# Shaping a nanobody against bovine GLIPR1-like protein 1

The target is GLIPR1-like protein 1 from cattle, a member of the CAP protein superfamily. The site in question combines a helix carrying both hydrophobic and charged side chains with neighboring strands and loops.

Target sequence: PPKAPSITNDRFIEECLRLHNEARTNVSPPAADMKYMSWDEALAKTAEAWAKKCKFIHNSCSSKSFKCHPTFQYAGENLWLGPLTISAAKFAINMWYDERKFYDFNTRSCSQVCGHYTQVVWAYSYKVGCAVAVCPNLGSPDSALLVCNYAPAGNYPNMSPYTNGTPCSMCQGDTCENNLCRNKERDKSQRYPNWNPS

The starting binder is a 122-residue nanobody: AVQLQASGGGFVQPGGSLRLSCAASGFTFGIRAMGWFRQAPGKEREFVSAILWASGTTYYADSVKGRFTISRDNSKNTVYLQMNSLRAEDTATYYCAAISASPRGNMLRFYWGQGTQVTVSS

Predicted starting complex, target first:
Amino acid sequence: PPKAPSITNDRFIEECLRLHNEARTNVSPPAADMKYMSWDEALAKTAEAWAKKCKFIHNSCSSKSFKCHPTFQYAGENLWLGPLTISAAKFAINMWYDERKFYDFNTRSCSQVCGHYTQVVWAYSYKVGCAVAVCPNLGSPDSALLVCNYAPAGNYPNMSPYTNGTPCSMCQGDTCENNLCRNKERDKSQRYPNWNPS
Amino acid sequence: AVQLQASGGGFVQPGGSLRLSCAASGFTFGIRAMGWFRQAPGKEREFVSAILWASGTTYYADSVKGRFTISRDNSKNTVYLQMNSLRAEDTATYYCAAISASPRGNMLRFYWGQGTQVTVSS
Repeated sequence: PPKAPSITNDRFIEECLRLHNEARTNVSPPAADMKYMSWDEALAKTAEAWAKKCKFIHNSCSSKSFKCHPTFQYAGENLWLGPLTISAAKFAINMWYDERKFYDFNTRSCSQVCGHYTQVVWAYSYKVGCAVAVCPNLGSPDSALLVCNYAPAGNYPNMSPYTNGTPCSMCQGDTCENNLCRNKERDKSQRYPNWNPS
Repeated sequence: AVQLQASGGGFVQPGGSLRLSCAASGFTFGIRAMGWFRQAPGKEREFVSAILWASGTTYYADSVKGRFTISRDNSKNTVYLQMNSLRAEDTATYYCAAISASPRGNMLRFYWGQGTQVTVSS
């Protein structure tokens, strides 16, 4: 039987990052302030611990100070349930992005649930960690739960996910790369060996 | 109740064609994607093709690219799989699947239909 990818698997990490950043670089209307999204080991560990519980509900840590991450106060969360035999990251992130069809940027309203999309393209959420677990109790022997956690948290009520404008025109001292604001210190990998969420 | 009704399977010679269809009903919060998976005897279930409901974006497993075409009819909540140039290795039970939005928050739910048998043999 196929196995869920590890949160340390370079291919899985690359795919999650590429798909998120492809969505973020290609938003319509264009974003003036979209930050590059990079991997966070602590968020990935939090996502892994939650995915392994095989509960198709949001992690309660996301609204509790420093319970999803040791240095980010709150975290966002997207969930996806589907069969393990497909690339969970590819399908989940593309499906989350497809919700853009339901979002009206000018009124900040959704014609259908679109909060997965708004979190994926939340300009100030610049860290992500994702995990997949096999969860037979959630429908079938090959059911997989994908969890992605984001920091800083997005989807605050009455806020736009990003500022409409010429790409990178509001990067605030960051450099611009592929319509994304890049910052070497912000985008670096950091280890969290003492972060062991349960 | 949610139902996914798959049909169109059958017996065909190598090189032949079949068209599968799957009609969805009972979904309260709209379909976000539909697709096809298959399982051959003694093998794991594998992805075949999917289509995103709003955009119409399509995905194919490498083994079927160029031979199979997925399409949808949003007015009938139905997905189709046109299978051309069939090979013995395409023999499997084909399952329709759908993904729907949850009424509460950032969750998507996955549903399976009944299988339909496709047998490719001389």

All structures and binding effects described here are computed predictions, with nothing measured in a lab. Residues are numbered sequentially along each chain, without an antibody numbering scheme. Each mutant makes one edit to the binder and is compared with the parent, the best design so far.

## The CDR3 and CDR2 loops

With M107W, binding to the target holds about steady in the model. The parent's methionine, in CDR3, rests against target residues F56, I57 and L79. Tryptophan keeps F56, trades the others for H58 and makes a backbone hydrogen bond to target H116. The large ring seems to exchange contacts for no net benefit, and the parent stays.

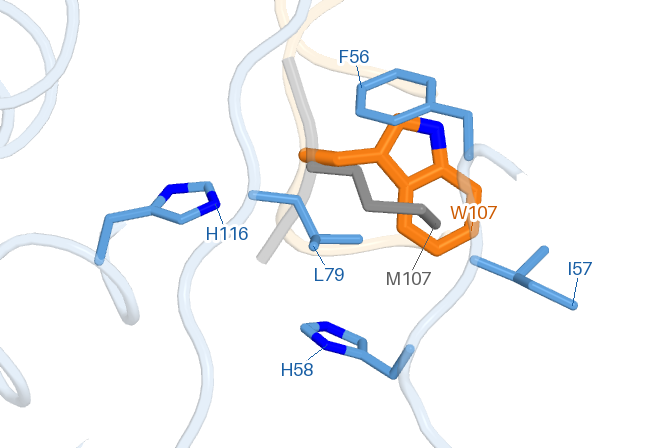
M107W near target F56, I57, H58, L79 and H116, with the old side chain in gray, the new one in orange and target residues in blue. These views use one predicted model apiece and draw its polar contacts as dashes; the description keeps to bonds found in a majority of the models.

Binding after L52R is predicted to be far weaker. In CDR2, leucine lies against M95 and D98 of the target helix, whereas the arginine mutant cannot be placed on the target with any confidence. Arginine might look like a partner for D98, but a long, charged side chain probably fits poorly beside M95. Leucine is kept.

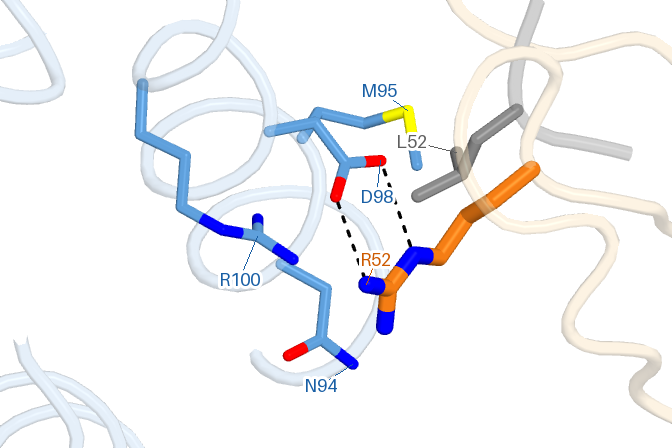
L52R beside target N94, M95, D98 and R100.

Predicted affinity goes down with S55N. This CDR2 serine hydrogen-bonds to target D98, and asparagine does too, while also touching K101. Nearby, however, binder A54 loses target K101, and binder Y59 loses K90 and F91. The bulkier side chain may nudge CDR2 out of position, so serine stays.

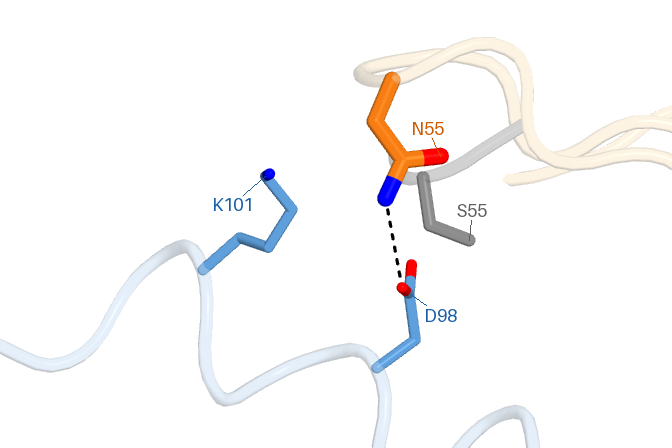
S55N with target D98 and K101.

With M107H in place, the nanobody is expected to bind much as before. Histidine retains target F56 and L79, gives up I57 and adds a backbone hydrogen bond to H116. Position 107 appears to accept quite different side chains, all of which reach F56. The edit is not carried forward.

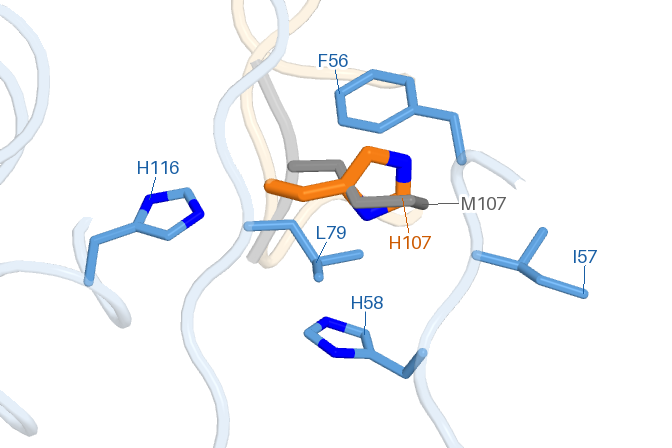
M107H among target F56, I57, H58, L79 and H116.

## CDR1 and the end of the target helix

Trying R32L makes modelled binding drop sharply. The parent's CDR1 arginine forms a salt bridge with target E99, leans on F102, and hydrogen-bonds to Q112 and the backbone of V113. Leucine can supply neither the charge nor those hydrogen bonds, which probably explains why no reliable bound arrangement emerges. Arginine remains.

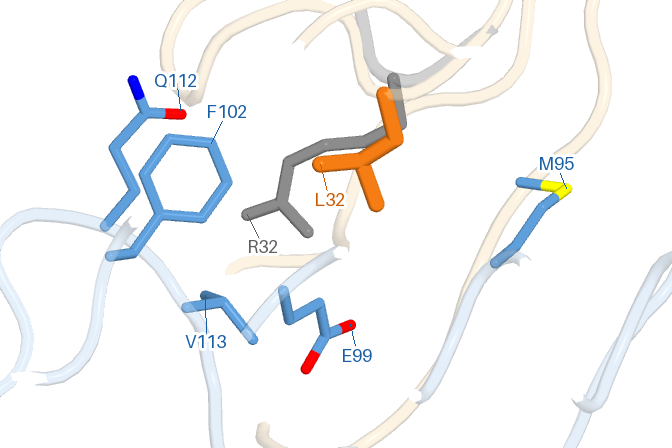
R32L facing target E99, F102, Q112 and V113.

## Along CDR3

Computed binding after I99V is about the same. Isoleucine touches target W80 and M95, while valine, one carbon smaller, reaches only M95. Other contacts shift too, including a new backbone hydrogen bond between binder L108 and target L81 that may offset the loss. The parent keeps isoleucine.

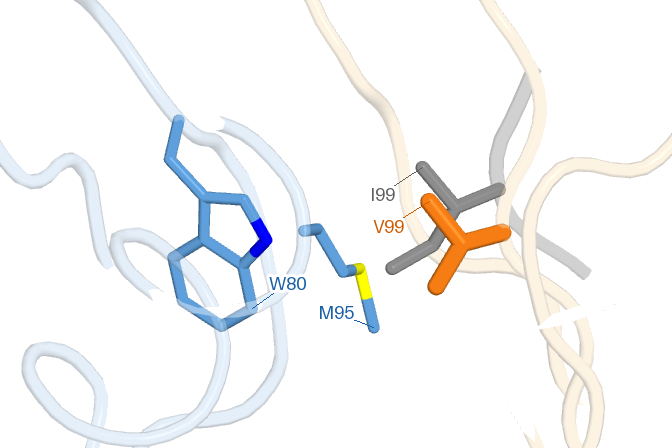
I99V next to target W80 and M95.

Predicted affinity is essentially flat for N106S. Asparagine sits against target H116 and hydrogen-bonds to it through the binder's backbone. Serine loses the packing but preserves the bond, which suggests that the asparagine side chain contributes little. The parent is unchanged.

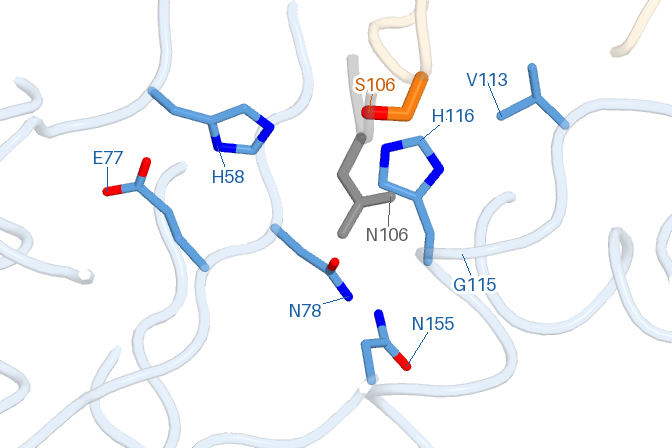
N106S with surrounding target residues, including H58, V113 and H116.

Once L108E is made, the nanobody is predicted to bind about as tightly as before. Leucine's contacts with target M95 and H116 disappear, and the new glutamate lies near the similarly charged E99. Both changes look unfavorable, so the contacts do not explain the tolerance. The edit is set aside.

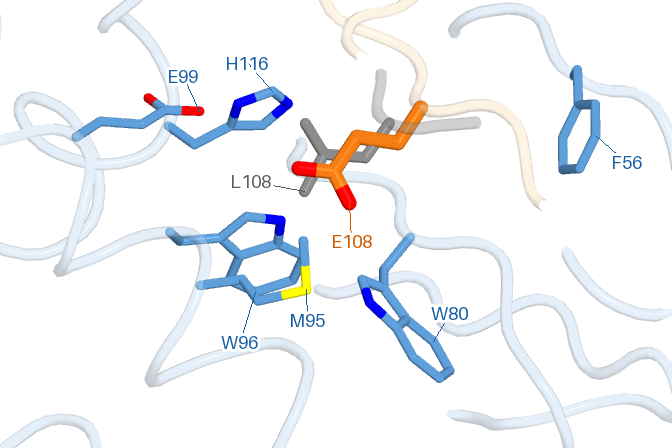
L108E near target W80, M95, E99 and H116.

With L108F, binding to the target rises in the model. Phenylalanine keeps leucine's contacts with target M95 and H116 and extends to W80 and W96, while binder F110 picks up target L81 and S143. Since glutamate costs so little here, a plausible reading is that leucine gains little from this hydrophobic patch and an aromatic ring fills it better. This mutant becomes the parent.

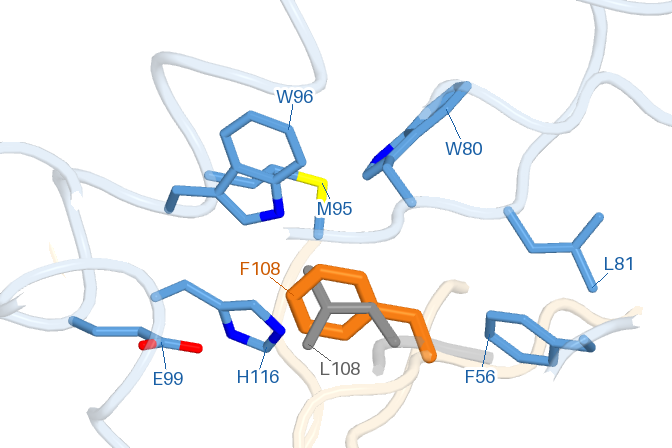
L108F among target W80, M95, W96 and H116.

Binding after I99V, now on the F108 parent, is probably weaker according to the prediction. Both side chains touch target M95, so the contact changes lie elsewhere. Binder R32, for example, loses its hydrogen bond to the backbone of target V113, and framework contacts come and go. No single cause is clear, but an edit that is neutral in one parent need not be neutral in another. Isoleucine stays.

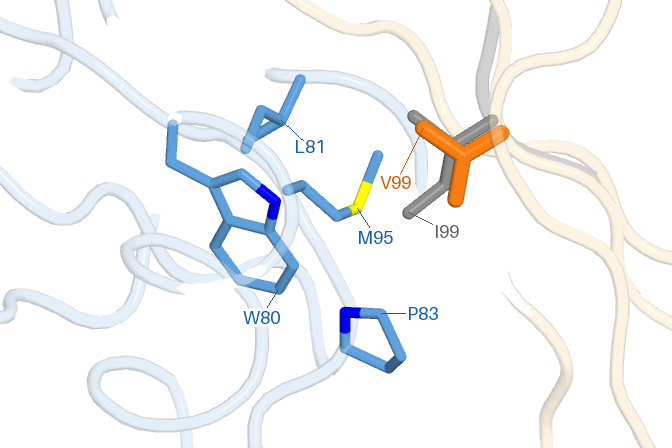
I99V with target W80, L81, P83 and M95.

Modelled affinity stays roughly level with M107L. In this parent, methionine touches only target F56, and leucine adds L79. The extra hydrophobic contact brings no evident advantage, in keeping with the tryptophan and histidine results. Methionine is retained.

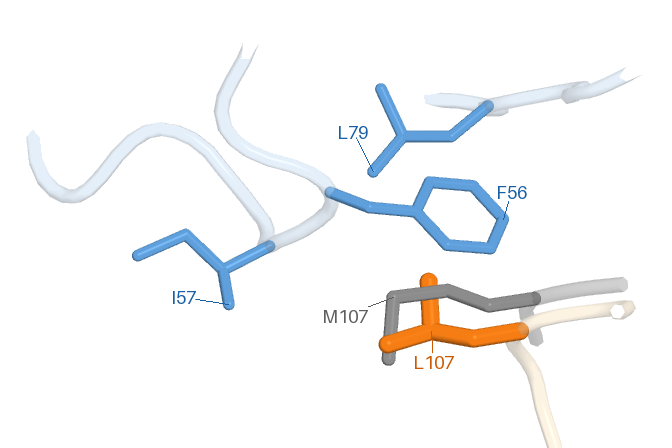
M107L beside target F56, I57 and L79.

## CDR2 along the target helix

With S55D in place, the nanobody is expected to bind far more loosely. Serine hydrogen-bonds to target D98 through both its side chain and its backbone, while the mutant has no dependable predicted position on the target. Aspartate replaces a hydrogen-bond donor with a negative charge beside another negative charge, so repulsion is a likely cause. Together with the milder loss for neutral asparagine, this argues for a small donor, and serine stays.

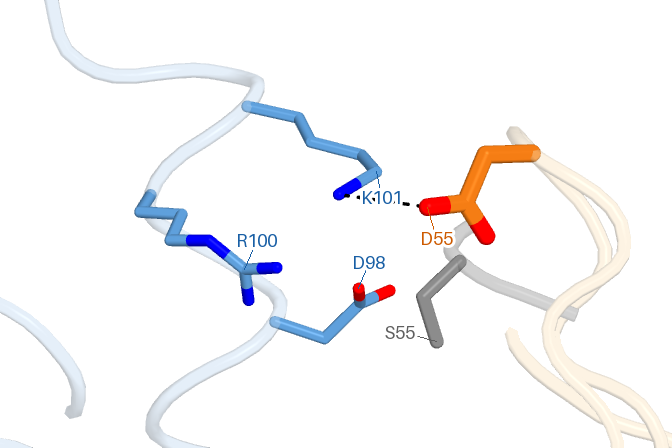
S55D near target D98, R100 and K101.

Trying A54G lowers binding in the model. Glycine preserves the backbone hydrogen bond to target D98 but lacks the methyl group that rests against K101. That lost contact, perhaps with added loop flexibility, may account for the decline. The parent keeps alanine.

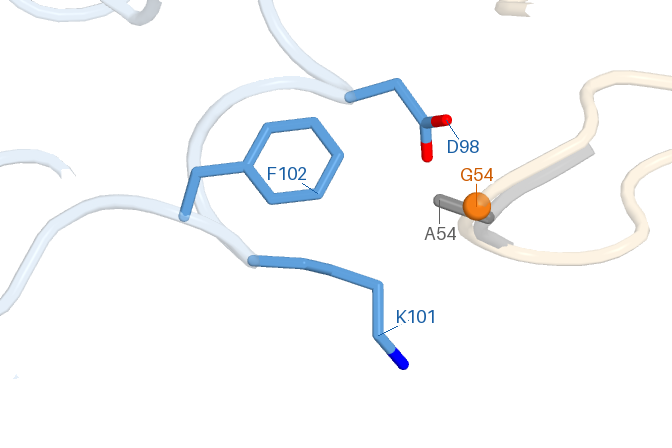
A54G alongside target D98, K101 and F102.

Binding after Y59M is predicted to be stronger. Tyrosine lies across target K90, F91 and N94 and hydrogen-bonds to N94. Methionine covers the same residues without that bond, while binder A50 gains contact with target F91 and binder L52 with M95. A flexible hydrophobic chain may let CDR2 settle better against the helix, outweighing contacts lost in the other loops. Y59M joins L108F in the parent.

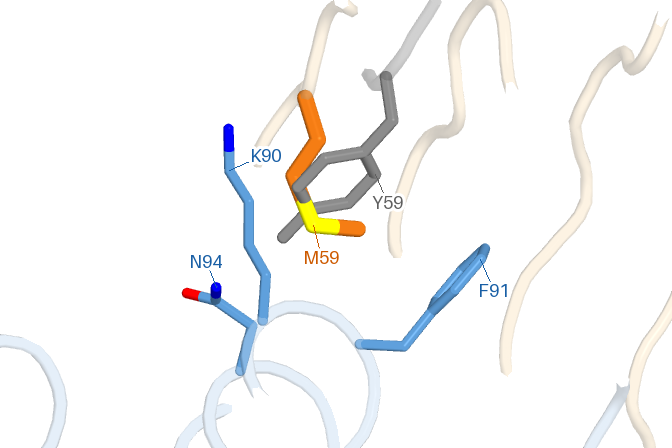
Y59M against target K90, F91 and N94.

## The rim of the interface and the end of CDR2

Predicted affinity goes up with R104D. This CDR3 position only grazes target V113, whether it holds arginine or aspartate, and no contacts change elsewhere. The contacts therefore do not explain the gain, although a longer-range effect of reversing the charge is possible. The edit is carried forward.

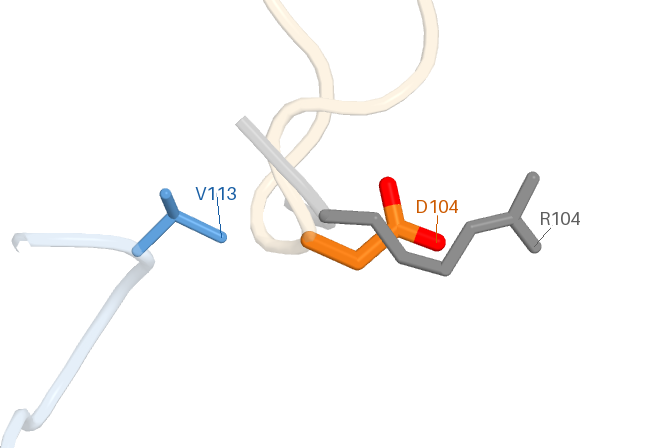
R104D near target V113.

Once M59Y restores the original tyrosine, the nanobody is predicted to bind more loosely. Contacts with target K90, F91 and N94 persist, and the hydrogen bond to N94 returns. However, binder F37 and A50 lose target F91, and binder A54 loses its backbone bond to D98. This supports the idea that the fit along the helix matters more than tyrosine's hydrogen bond. Methionine stays.

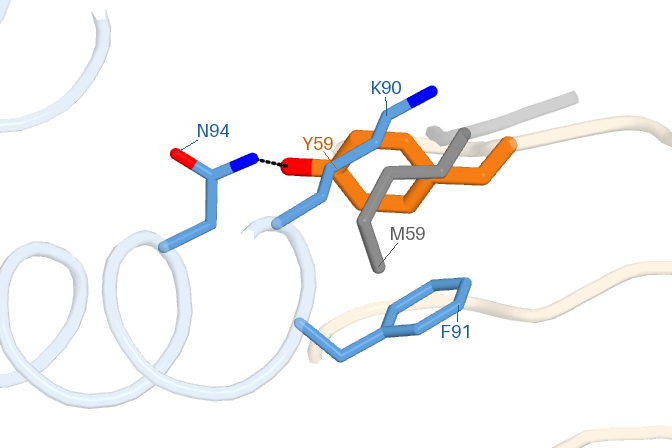
M59Y against target K90, F91 and N94.

## The whole interface

The best design carries Y59M, R104D and L108F. It is predicted to bind far better than the starting nanobody, and its interface is modelled with confidence.

Final sequence: AVQLQASGGGFVQPGGSLRLSCAASGFTFGIRAMGWFRQAPGKEREFVSAILWASGTTMYADSVKGRFTISRDNSKNTVYLQMNSLRAEDTATYYCAAISASPDGNMFRFYWGQGTQVTVSS

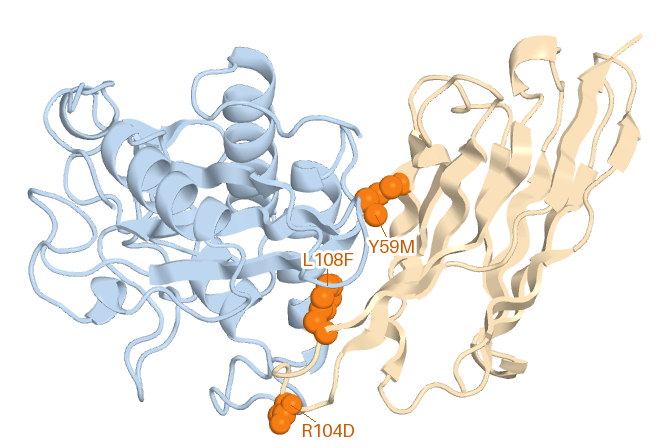
The final complex, with the target in pale blue, the binder in pale orange and the side chains that differ from the start as orange spheres.

The predictions favor a binder that pairs with the acidic residues of the target helix and covers the hydrophobic surface beside them. Binder R32 supplies a positive charge for target E99, while A54 and S55 offer a compact hydrogen-bonding fit around D98. Position 52 favors leucine over arginine, and position 59 favors flexible methionine over tyrosine. Binder F37, F47, F110 and W112 provide aromatic cover around target P83 and F91, though no edit tests them.

In CDR3, the predictions favor phenylalanine at 108, aspartate over arginine at 104, and probably isoleucine over valine at 99. Binder F108 rests against target F56 in the final model, so the preference for its ring is better supported than any particular set of partners. Positions 106 and 107 tolerate the alternatives tried.

The changes to avoid, by these predictions, are chiefly a hydrophobic replacement for binder R32, arginine at 52 and an acid at 55 facing target D98. Enlarging S55 to asparagine or trimming A54 to glycine also carries a predicted cost.